The target is a phasin domain-containing protein from Limimaricola.

Target sequence: MTRTPRLKPATADRRPSTRAVAPRSFPTLRHEHLWAAQVRLLNETETFLAGWFERRHHMAEALGEFAAETSEAGTDTARLSQAVTRWQEGAQTRLRADLRDWLILCTNCTGHLAREAHEAESEMLDTTVELTRRARTAQHATPV

Starting binder sequence: MRRDDDDEVVEFLIAINTAQEGALFARILTRRSDDDGDDDDDLRDQLELIIDIVVANVKQEYGPGAAVVAERLMRRFL

Predicted starting complex, target first:
């Protein structure tokens, strides 16, 4: 596990702007949400690719076994049918897993983007309410 | 249990992938036959049998539309 505190560059600790979040510039808030979304998408992509490459490895092994079985079978239809059916069943299983993992990837990535967009919208609304409150307060403030 | 247009699309994609993998194998066998120069009739007969078996399996499992596509793809390598 390296998700808990890897030693961070001091810049990362100084860069968290939670204490300075009150009326910070709007572009800074968007950059934080874009960056968070990108990291989550990369993590989901890594998970998808790990499964995909594992199945490509199994596909190569299955093709080698299929080649050996067909070389031994010659034109023996019964042996060829067994070899082809076995290979097809493996290929179908791998393809179904590929499609399932693709759908999971798309679903999770869409959820990460929607969550970050919602959080950015909520922060924009909070900022707008505060600016409106300050404008009204400034109109009623008397100079001392 | 239910078969609808979405299930048919998935089955079609499975048939295509299966046919493409089989076609790659058939092409490897053809290249080995060229190297030896004999047994060419046996290899051609074997490739025809393999294609017929794959197409029959695809038709039984995934329907005739998928089988037509699978046959077309595999026969490109004959």
């Amino acid at each position: 596990m390296t998700r808990t505190p890897r030693l961070k560059p001091a810049t990362a600790d100084r860069r968290p702007s939670t204490r300075a979040v009150a009326p910070r510039s709007f572009p800074t808030l968007r950059h934080e949400h874009l960056w968070a979304a990108q990291v989550r998408l990369l993590n989901e992509t890594e998970t998808f690719l790990a499964g995909w490459f594992e199945r490509r490895h199994h596909m190569a092994e299955a093709l080698g076994e299929f080649a050996a079985e067909t070389s031994e079978a010659g034109t023996d239809t019964a042996r060829l049918s067994q070899a082809v059916t076995r290979w097809q069943e493996g290929a179908q299983t791998r393809l179904r897993a590929d499609l399932r993992d693709w759908l999971i990837l798309c679903t999770n990535c869409t959820g990460h983007l929607a969550r970050e967009a919602h959080e950015a919208e909520s922060e924009m609304l909070d900022t707008t309410v505060e600016l409106t409150r300050r404008a009204r307060t400034a109109q009623h403030a008397t100079p001392v | 249990m239910r078969r609808d247009d979405d299930d048919e699309v998935v089955e079609f994609l499975i048939a295509i992938n299966t046919a493409q993998e089989g076609a790659l194998f058939a092409r490897i066998l053809t290249r080995r036959s060229d190297d030896d120069g004999d047994d060419d009739d046996d290899l051609r007969d074997q490739l025809e049998l393999i294609i017929d078996i794959v197409v029959a399996n695809v038709k039984q499992e995934y329907g005739p539309g998928a089988a037509v596509v699978a046959e077309r793809l595999m026969r490109r390598f004959l």

All structures and binding effects here are model predictions, so experiments might show something different.

The first mutant changes the binder's arginine 32 to proline, and predicted binding is essentially unchanged. Arg32, in the binder's first helix, only grazes the target's Ser71, and proline makes no lasting contact. Proline usually disturbs a helix, but in this pose there seems to be little at the position to lose. The starting design remains the baseline.

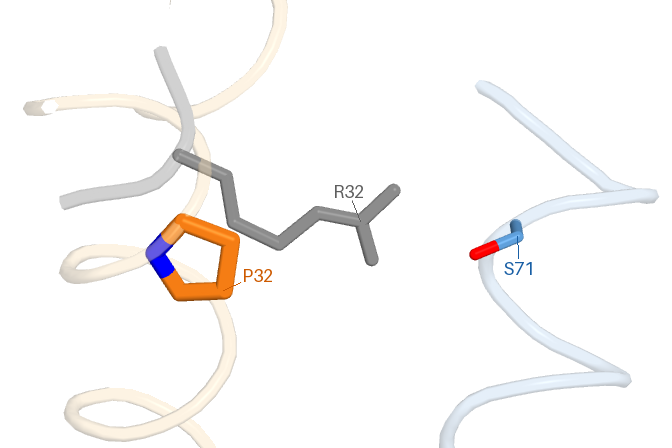
Arginine 32 to proline near the target's Ser71, with the old side chain in gray, the new one in orange and the target in blue. The close-ups each come from a single predicted structure, whose polar contacts are dashed; the description keeps to bonds found in a majority of the models.

Changing glutamate 11 to lysine, also in the first helix, is predicted to strengthen binding. Glu11 sits at the edge of contact with the target's Arg96, while lysine has no steady partner. Elsewhere, the binder's Glu21 gains a hydrogen bond to the target's Trp87, and the binder's Val54 settles against the target's Val84. The benefit may be indirect, perhaps from easing repulsion within the binder's acidic N-terminal stretch. This mutant becomes the baseline.

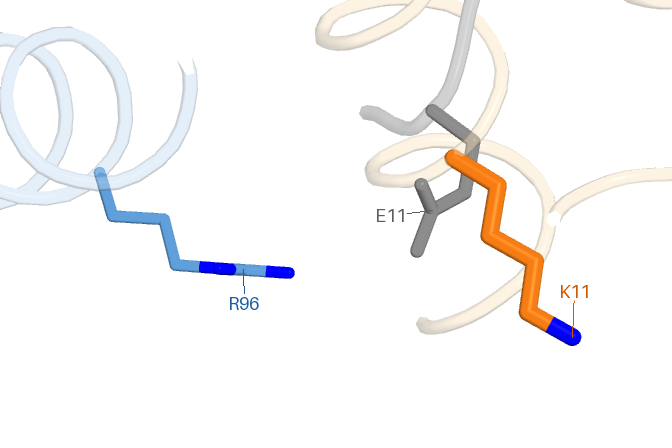
Glutamate 11 to lysine, shown with the target's Arg96.

The next mutant combines isoleucine 14 to alanine, glycine 22 to lysine and asparagine 57 to aspartate. It scores far below the baseline, and the calculation cannot place it reliably on the target. In the baseline, Ile14 rests on the target's Gln92 and Leu95, Gly22 lies just within reach of its Trp87, and Asn57 hydrogen-bonds to its Thr85 and Gln88. Alanine removes hydrophobic surface, lysine adds bulk where there may be little room, and aspartate cannot donate a side-chain hydrogen bond. Any of these could be responsible, and none is kept.

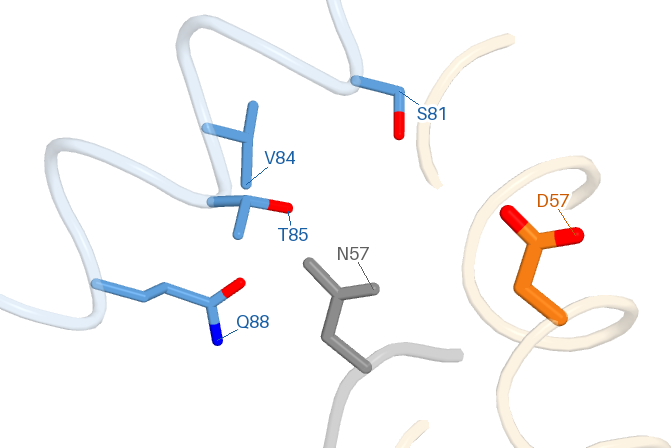
Asparagine 57 to aspartate, with the mutant laid onto the earlier pose beside the target's Ser81, Val84, Thr85 and Gln88.

With phenylalanine 25 changed to proline, the modelled interaction gets weaker. The Phe25 ring lies against the target's Phe66 and Ala67, contacts that proline does not maintain. The target's Trp87 also loses its contact with the binder's Thr18 and its hydrogen bond to the binder's Glu21. Proline probably both empties a hydrophobic site and distorts the first helix, so Phe25 stays.

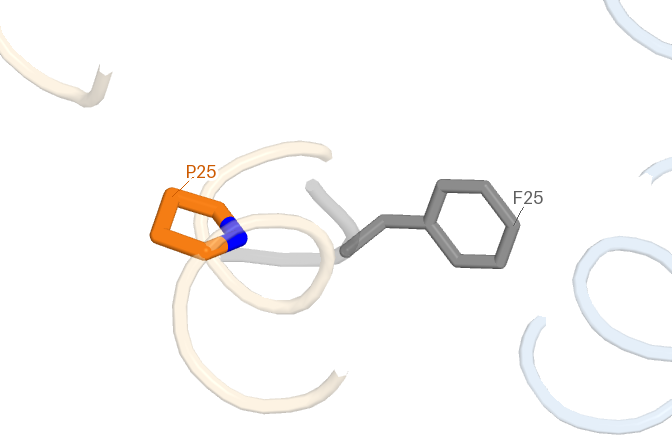
Phenylalanine 25 to proline, with the old binder laid onto the new pose and no target residue close enough to draw.

Asparagine 57 to proline, in the binder's second helix, is strongly disfavored by the calculation. No dependable pose emerges, and the edit is dropped. Proline cannot reproduce the asparagine's hydrogen bonds to the target's Thr85 and Gln88, and it is likely to kink the helix. The aspartate mutant also fits a need for an amide here, though its accompanying edits leave that uncertain.

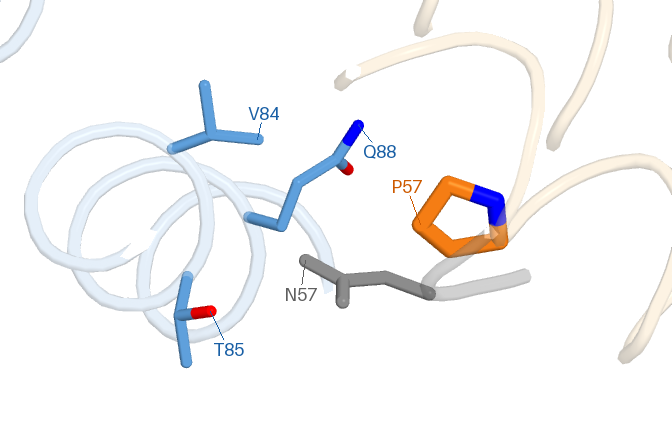
Asparagine 57 to proline, shown with the target's Val84, Thr85 and Gln88.

Predicted binding is stronger when valine 54 is changed to methionine. Both side chains reach from the second helix to the target's Val84 and Gln88, and the mutant adds a backbone hydrogen bond with Gln88. The binder's Phe25 now meets the target's Trp87, and its Ile50 meets the target's Phe66, although its Glu21 loses a salt bridge to the target's Arg94. The longer, flexible methionine may let the hydrophobic surfaces fit together better. Met54 joins Lys11 in the baseline.

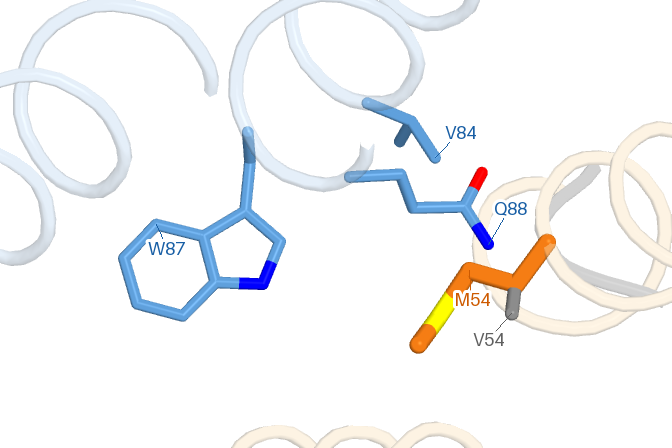
Valine 54 to methionine, shown with the target's Val84, Trp87 and Gln88.

Leucine 49 to tyrosine is predicted to weaken binding. Leu49, in the second helix, touches Thr75 in a target loop and Leu80 in the helix that follows. Tyrosine keeps Leu80 but trades Thr75 for Thr77. A compact aliphatic side chain appears to suit this corner better than a long aromatic one, and leucine is retained.

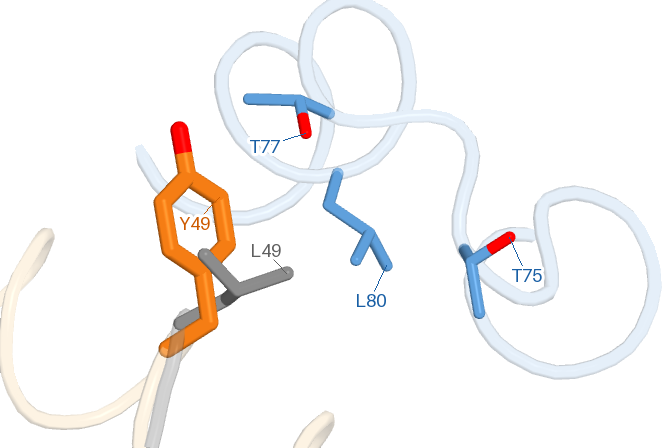
Leucine 49 to tyrosine, shown with the target's Thr75, Thr77 and Leu80.

A mutant with phenylalanine 25 changed to methionine scores about level with the baseline. Methionine preserves the contacts with the target's Leu63 and Phe66 while giving up Trp87. Taken with the proline result, this suggests that the position needs a sizeable, helix-compatible hydrophobic residue, which does not have to be aromatic. The baseline keeps Phe25.

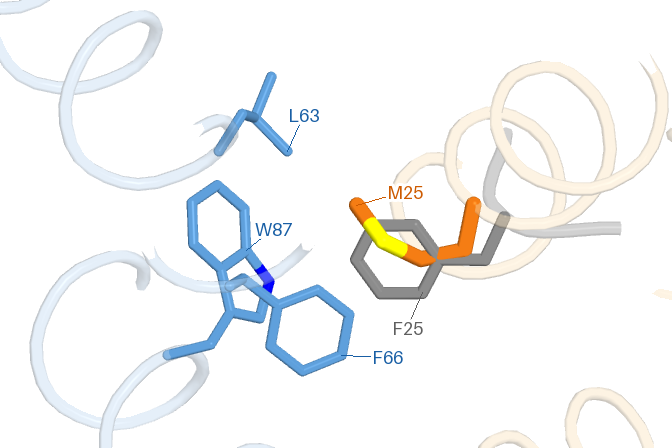
Phenylalanine 25 to methionine, shown with the target's Leu63, Phe66 and Trp87.

The calculation disfavors valine 10 to glutamate. Val10, early in the first helix, only brushes the target's Arg96, whereas glutamate forms a salt bridge with it. However, the binder's Phe25 slips off the target's Trp87, and its Ile50 leaves the target's Phe66 for Thr70 and Leu80. An exposed salt bridge often contributes little because water competes for both charges, and this one may not make up for the rearranged packing. The edit is discarded.

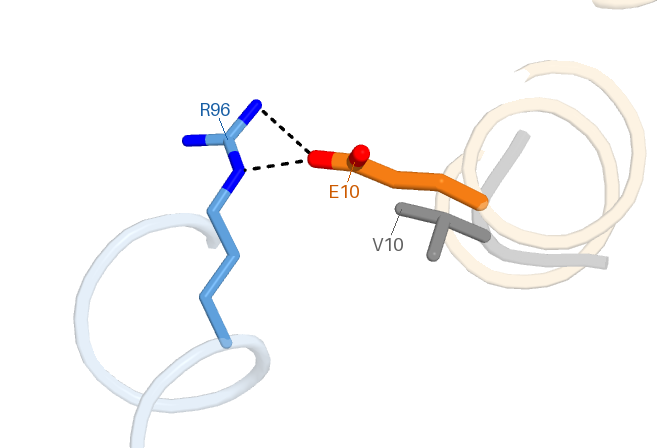
Valine 10 to glutamate, shown with the target's Arg96.

Shortening leucine 13 to valine makes the modelled interaction much weaker. Leu13 sits firmly against the target's Leu99, while valine scarcely reaches Leu95 or Leu99. Farther away, the binder's Phe25 and Ile50 again lose the target's Trp87 and Phe66, respectively. The site seems to need leucine's reach, and valine's lower helix propensity may add to the cost. Leu13 stays.

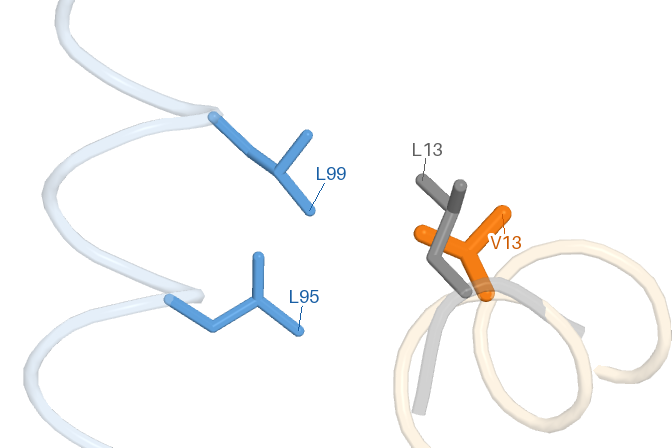
Leucine 13 to valine, shown with the target's Leu95 and Leu99.

Another mutant carries asparagine 17 to glutamine, threonine 18 to tyrosine and tyrosine 62 to phenylalanine. Its predicted binding is far weaker. Gln17 touches the target's Leu95 just as Asn17 does. Thr18 has only a marginal contact with the target's Gln88, while Tyr18 lies against Ala91 and Gln92 and hydrogen-bonds to the latter. Phe62 still touches the target's Gln92 but, lacking a hydroxyl, loses the hydrogen bonds to Gln92 and Arg96. Those lost bonds are a plausible cause, although this mutant cannot separate the edits. The baseline is unchanged.

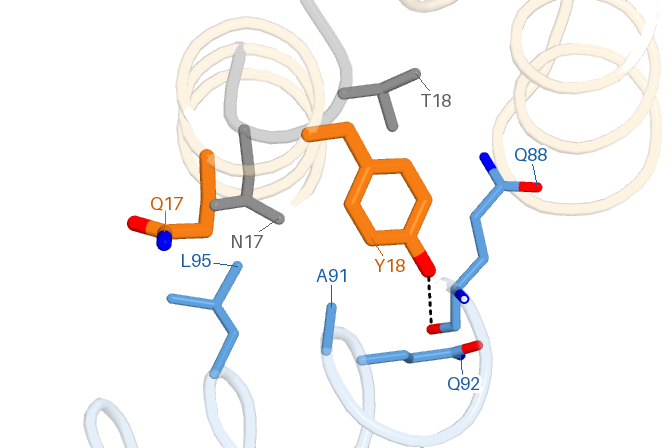
Threonine 18 to tyrosine and asparagine 17 to glutamine, shown with the target's Gln88, Ala91, Gln92 and Leu95.

Arginine 3 to lysine leaves predicted binding about where it was. Neither side chain makes a lasting contact with the target, and the swap preserves the positive charge near the binder's N terminus. The edit is not carried forward.

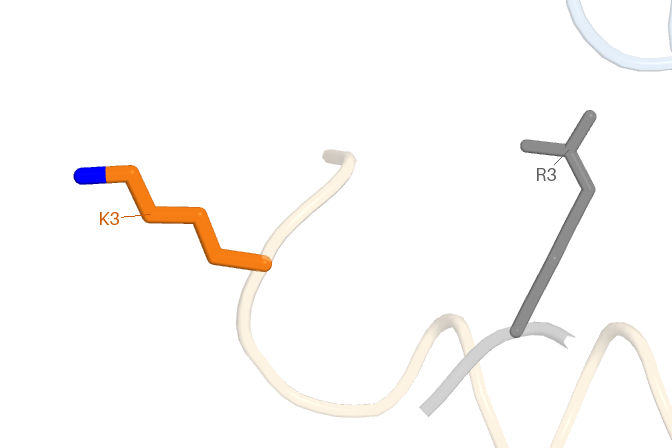
Arginine 3 to lysine, with the old binder laid onto the new pose and no target residue close enough to draw.

Threonine 18 to tyrosine, isoleucine 28 to glutamate and methionine 54 to valine are then made together, and the combination is favored by the calculation. Tyr18 now spreads across the target's Trp87, Gln88 and Ala91 and hydrogen-bonds to the Gln88 backbone. Glu28 reaches the target's Ala67, where Ile28 had no steady contact. The restored Val54 touches only Gln88. The binder's Glu21 regains the target's Met59 and Arg94, and its Leu24 also meets Met59, while its Asn57 loses the bond to the target's Thr85. The tyrosine's broad contact is an appealing explanation, but no edit can be credited alone. All three enter the baseline.

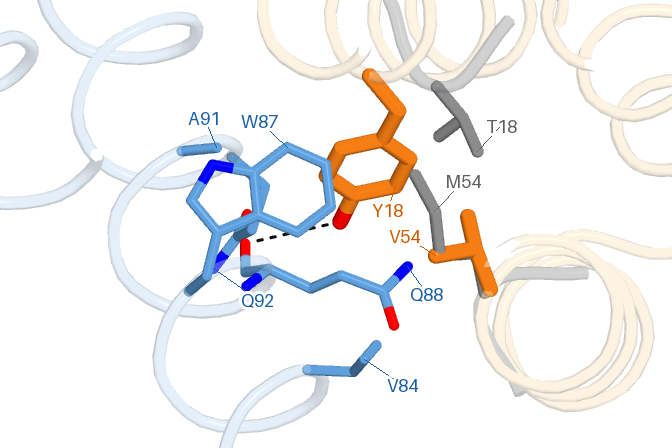
Methionine 54 to valine and threonine 18 to tyrosine, shown with the target's Val84, Trp87, Gln88, Ala91 and Gln92.

Combining asparagine 17 to glutamine, aspartate 36 to lysine and glutamine 46 to asparagine is predicted to weaken binding sharply. Position 17 keeps its contact with the target's Leu95, and position 36 has no steady partner in either form. Gln46 hydrogen-bonds to the backbone of the target's Thr70 and Gly74, whereas the shorter asparagine only skims Gly74 and Thr75. Lost reach is a likely cause, though Gln17 appears in both this and an earlier low-scoring mutant and cannot be cleared. None of the edits is kept.

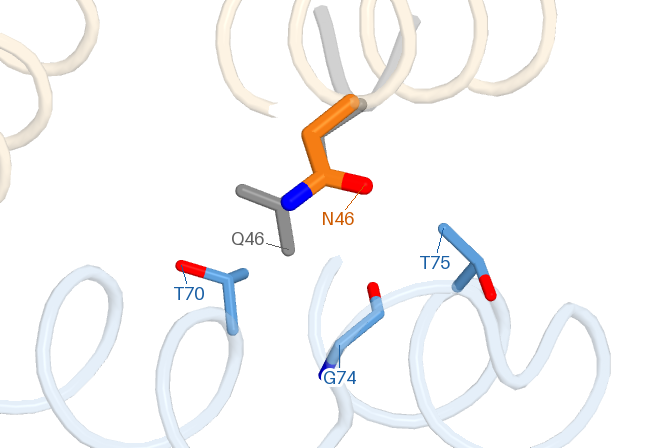
Glutamine 46 to asparagine, shown with the target's Thr70, Gly74 and Thr75.

Arginine 32 to isoleucine scores far below the baseline. By this stage Arg32 lies along the target's Ala67 and Ala68 and hydrogen-bonds to the Gly64 backbone, and isoleucine retains none of this. The contrast with the harmless proline edit probably reflects the pose: the arginine was hardly engaged in the starting design, but now its length and polar tip are both in use. Arg32 stays.

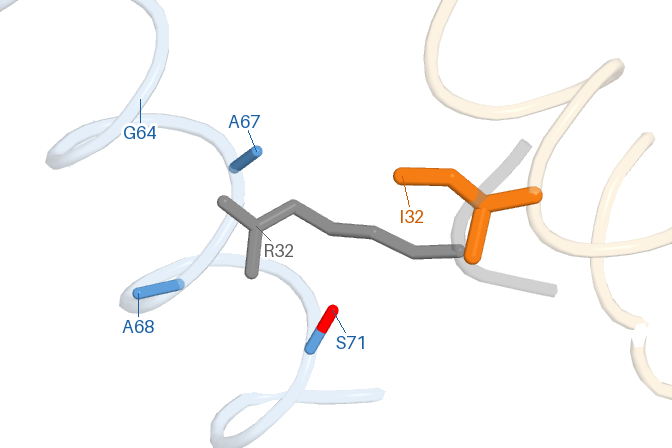
Arginine 32 to isoleucine, shown with the target's Gly64, Ala67, Ala68 and Ser71.

When valine 10 is changed to phenylalanine, the modelled interaction is about as strong as before. Val10 now touches the target's Leu99, and the larger ring adds Leu95 and Arg96. Meanwhile the binder's Asn17 loses Leu95, which may offset the gain. Both hydrophobic residues seem acceptable at a position where glutamate was disfavored, and the baseline keeps valine.

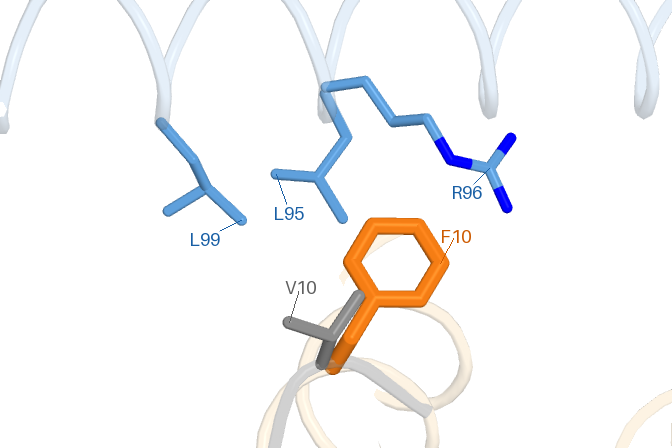
Valine 10 to phenylalanine, shown with the target's Leu95, Arg96 and Leu99.

Tyrosine 62 to phenylalanine, this time alone, makes predicted binding much weaker. Tyr62 only lightly touches the target's Gln92 and Arg96 in this baseline, and phenylalanine sits closer against Gln92, so the local contacts do not explain the drop. Elsewhere, the binder's Tyr18 loses the target's Trp87 and its bond to the Gln88 backbone. The Tyr62 hydroxyl, which hydrogen-bonds to Gln92 in several other poses, may help position the helices. Its removal could also account for the earlier mutant containing Phe62. The edit is not kept.

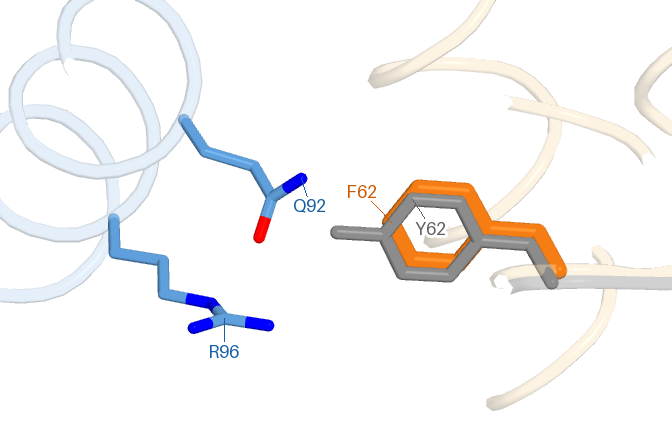
Tyrosine 62 to phenylalanine, shown with the target's Gln92 and Arg96.

The best design overall carries glutamate 11 to lysine, threonine 18 to tyrosine and isoleucine 28 to glutamate, with position 54 back at its original valine. It scores far above the starting design, and its interface is predicted with confidence.

Final binder sequence: MRRDDDDEVVKFLIAINYAQEGALFARELTRRSDDDGDDDDDLRDQLELIIDIVVANVKQEYGPGAAVVAERLMRRFL

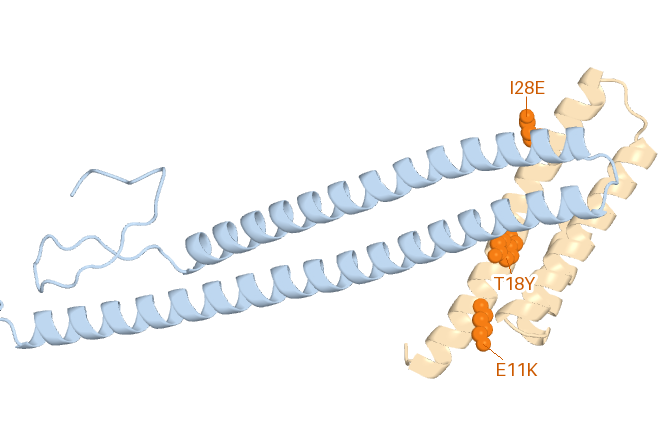
The final complex, with the target in pale blue, the binder in pale orange and side chains that differ from the start as orange spheres.

For this target, the predictions favor two helices that present hydrophobic side chains bordered by polar groups of the right length. On the binder's first helix, Val10, Leu13 and Ile14 cover the target's Leu95 and Leu99, with leucine's reach especially important at 13. Position 25 needs a large hydrophobic residue, phenylalanine or methionine, against the target's Phe66. Tyr18 and Glu21 engage the target's Trp87, and Glu21 also pairs with its Arg94. Lysine is favored over glutamate at 11, while Tyr18 and Glu28 are supported only as part of a combination.

On the second helix, aliphatic Leu49, Ile50 and Ile53 cover the patch around the target's Leu80 and Val84, and position 54 accepts valine or methionine. The favored polar residues on the binder are Arg32 and Gln46, which reach the target's backbone, Asn57 facing the target's Gln88, and Tyr62 with its hydroxyl intact.

The calculations argue against proline at binder positions 25 and 57, glutamate at 10, valine at 13, tyrosine at 49, phenylalanine at 62 and, once Arg32 is engaged, isoleucine at 32. Shortening Gln46 is also suspect, though it was never tested alone.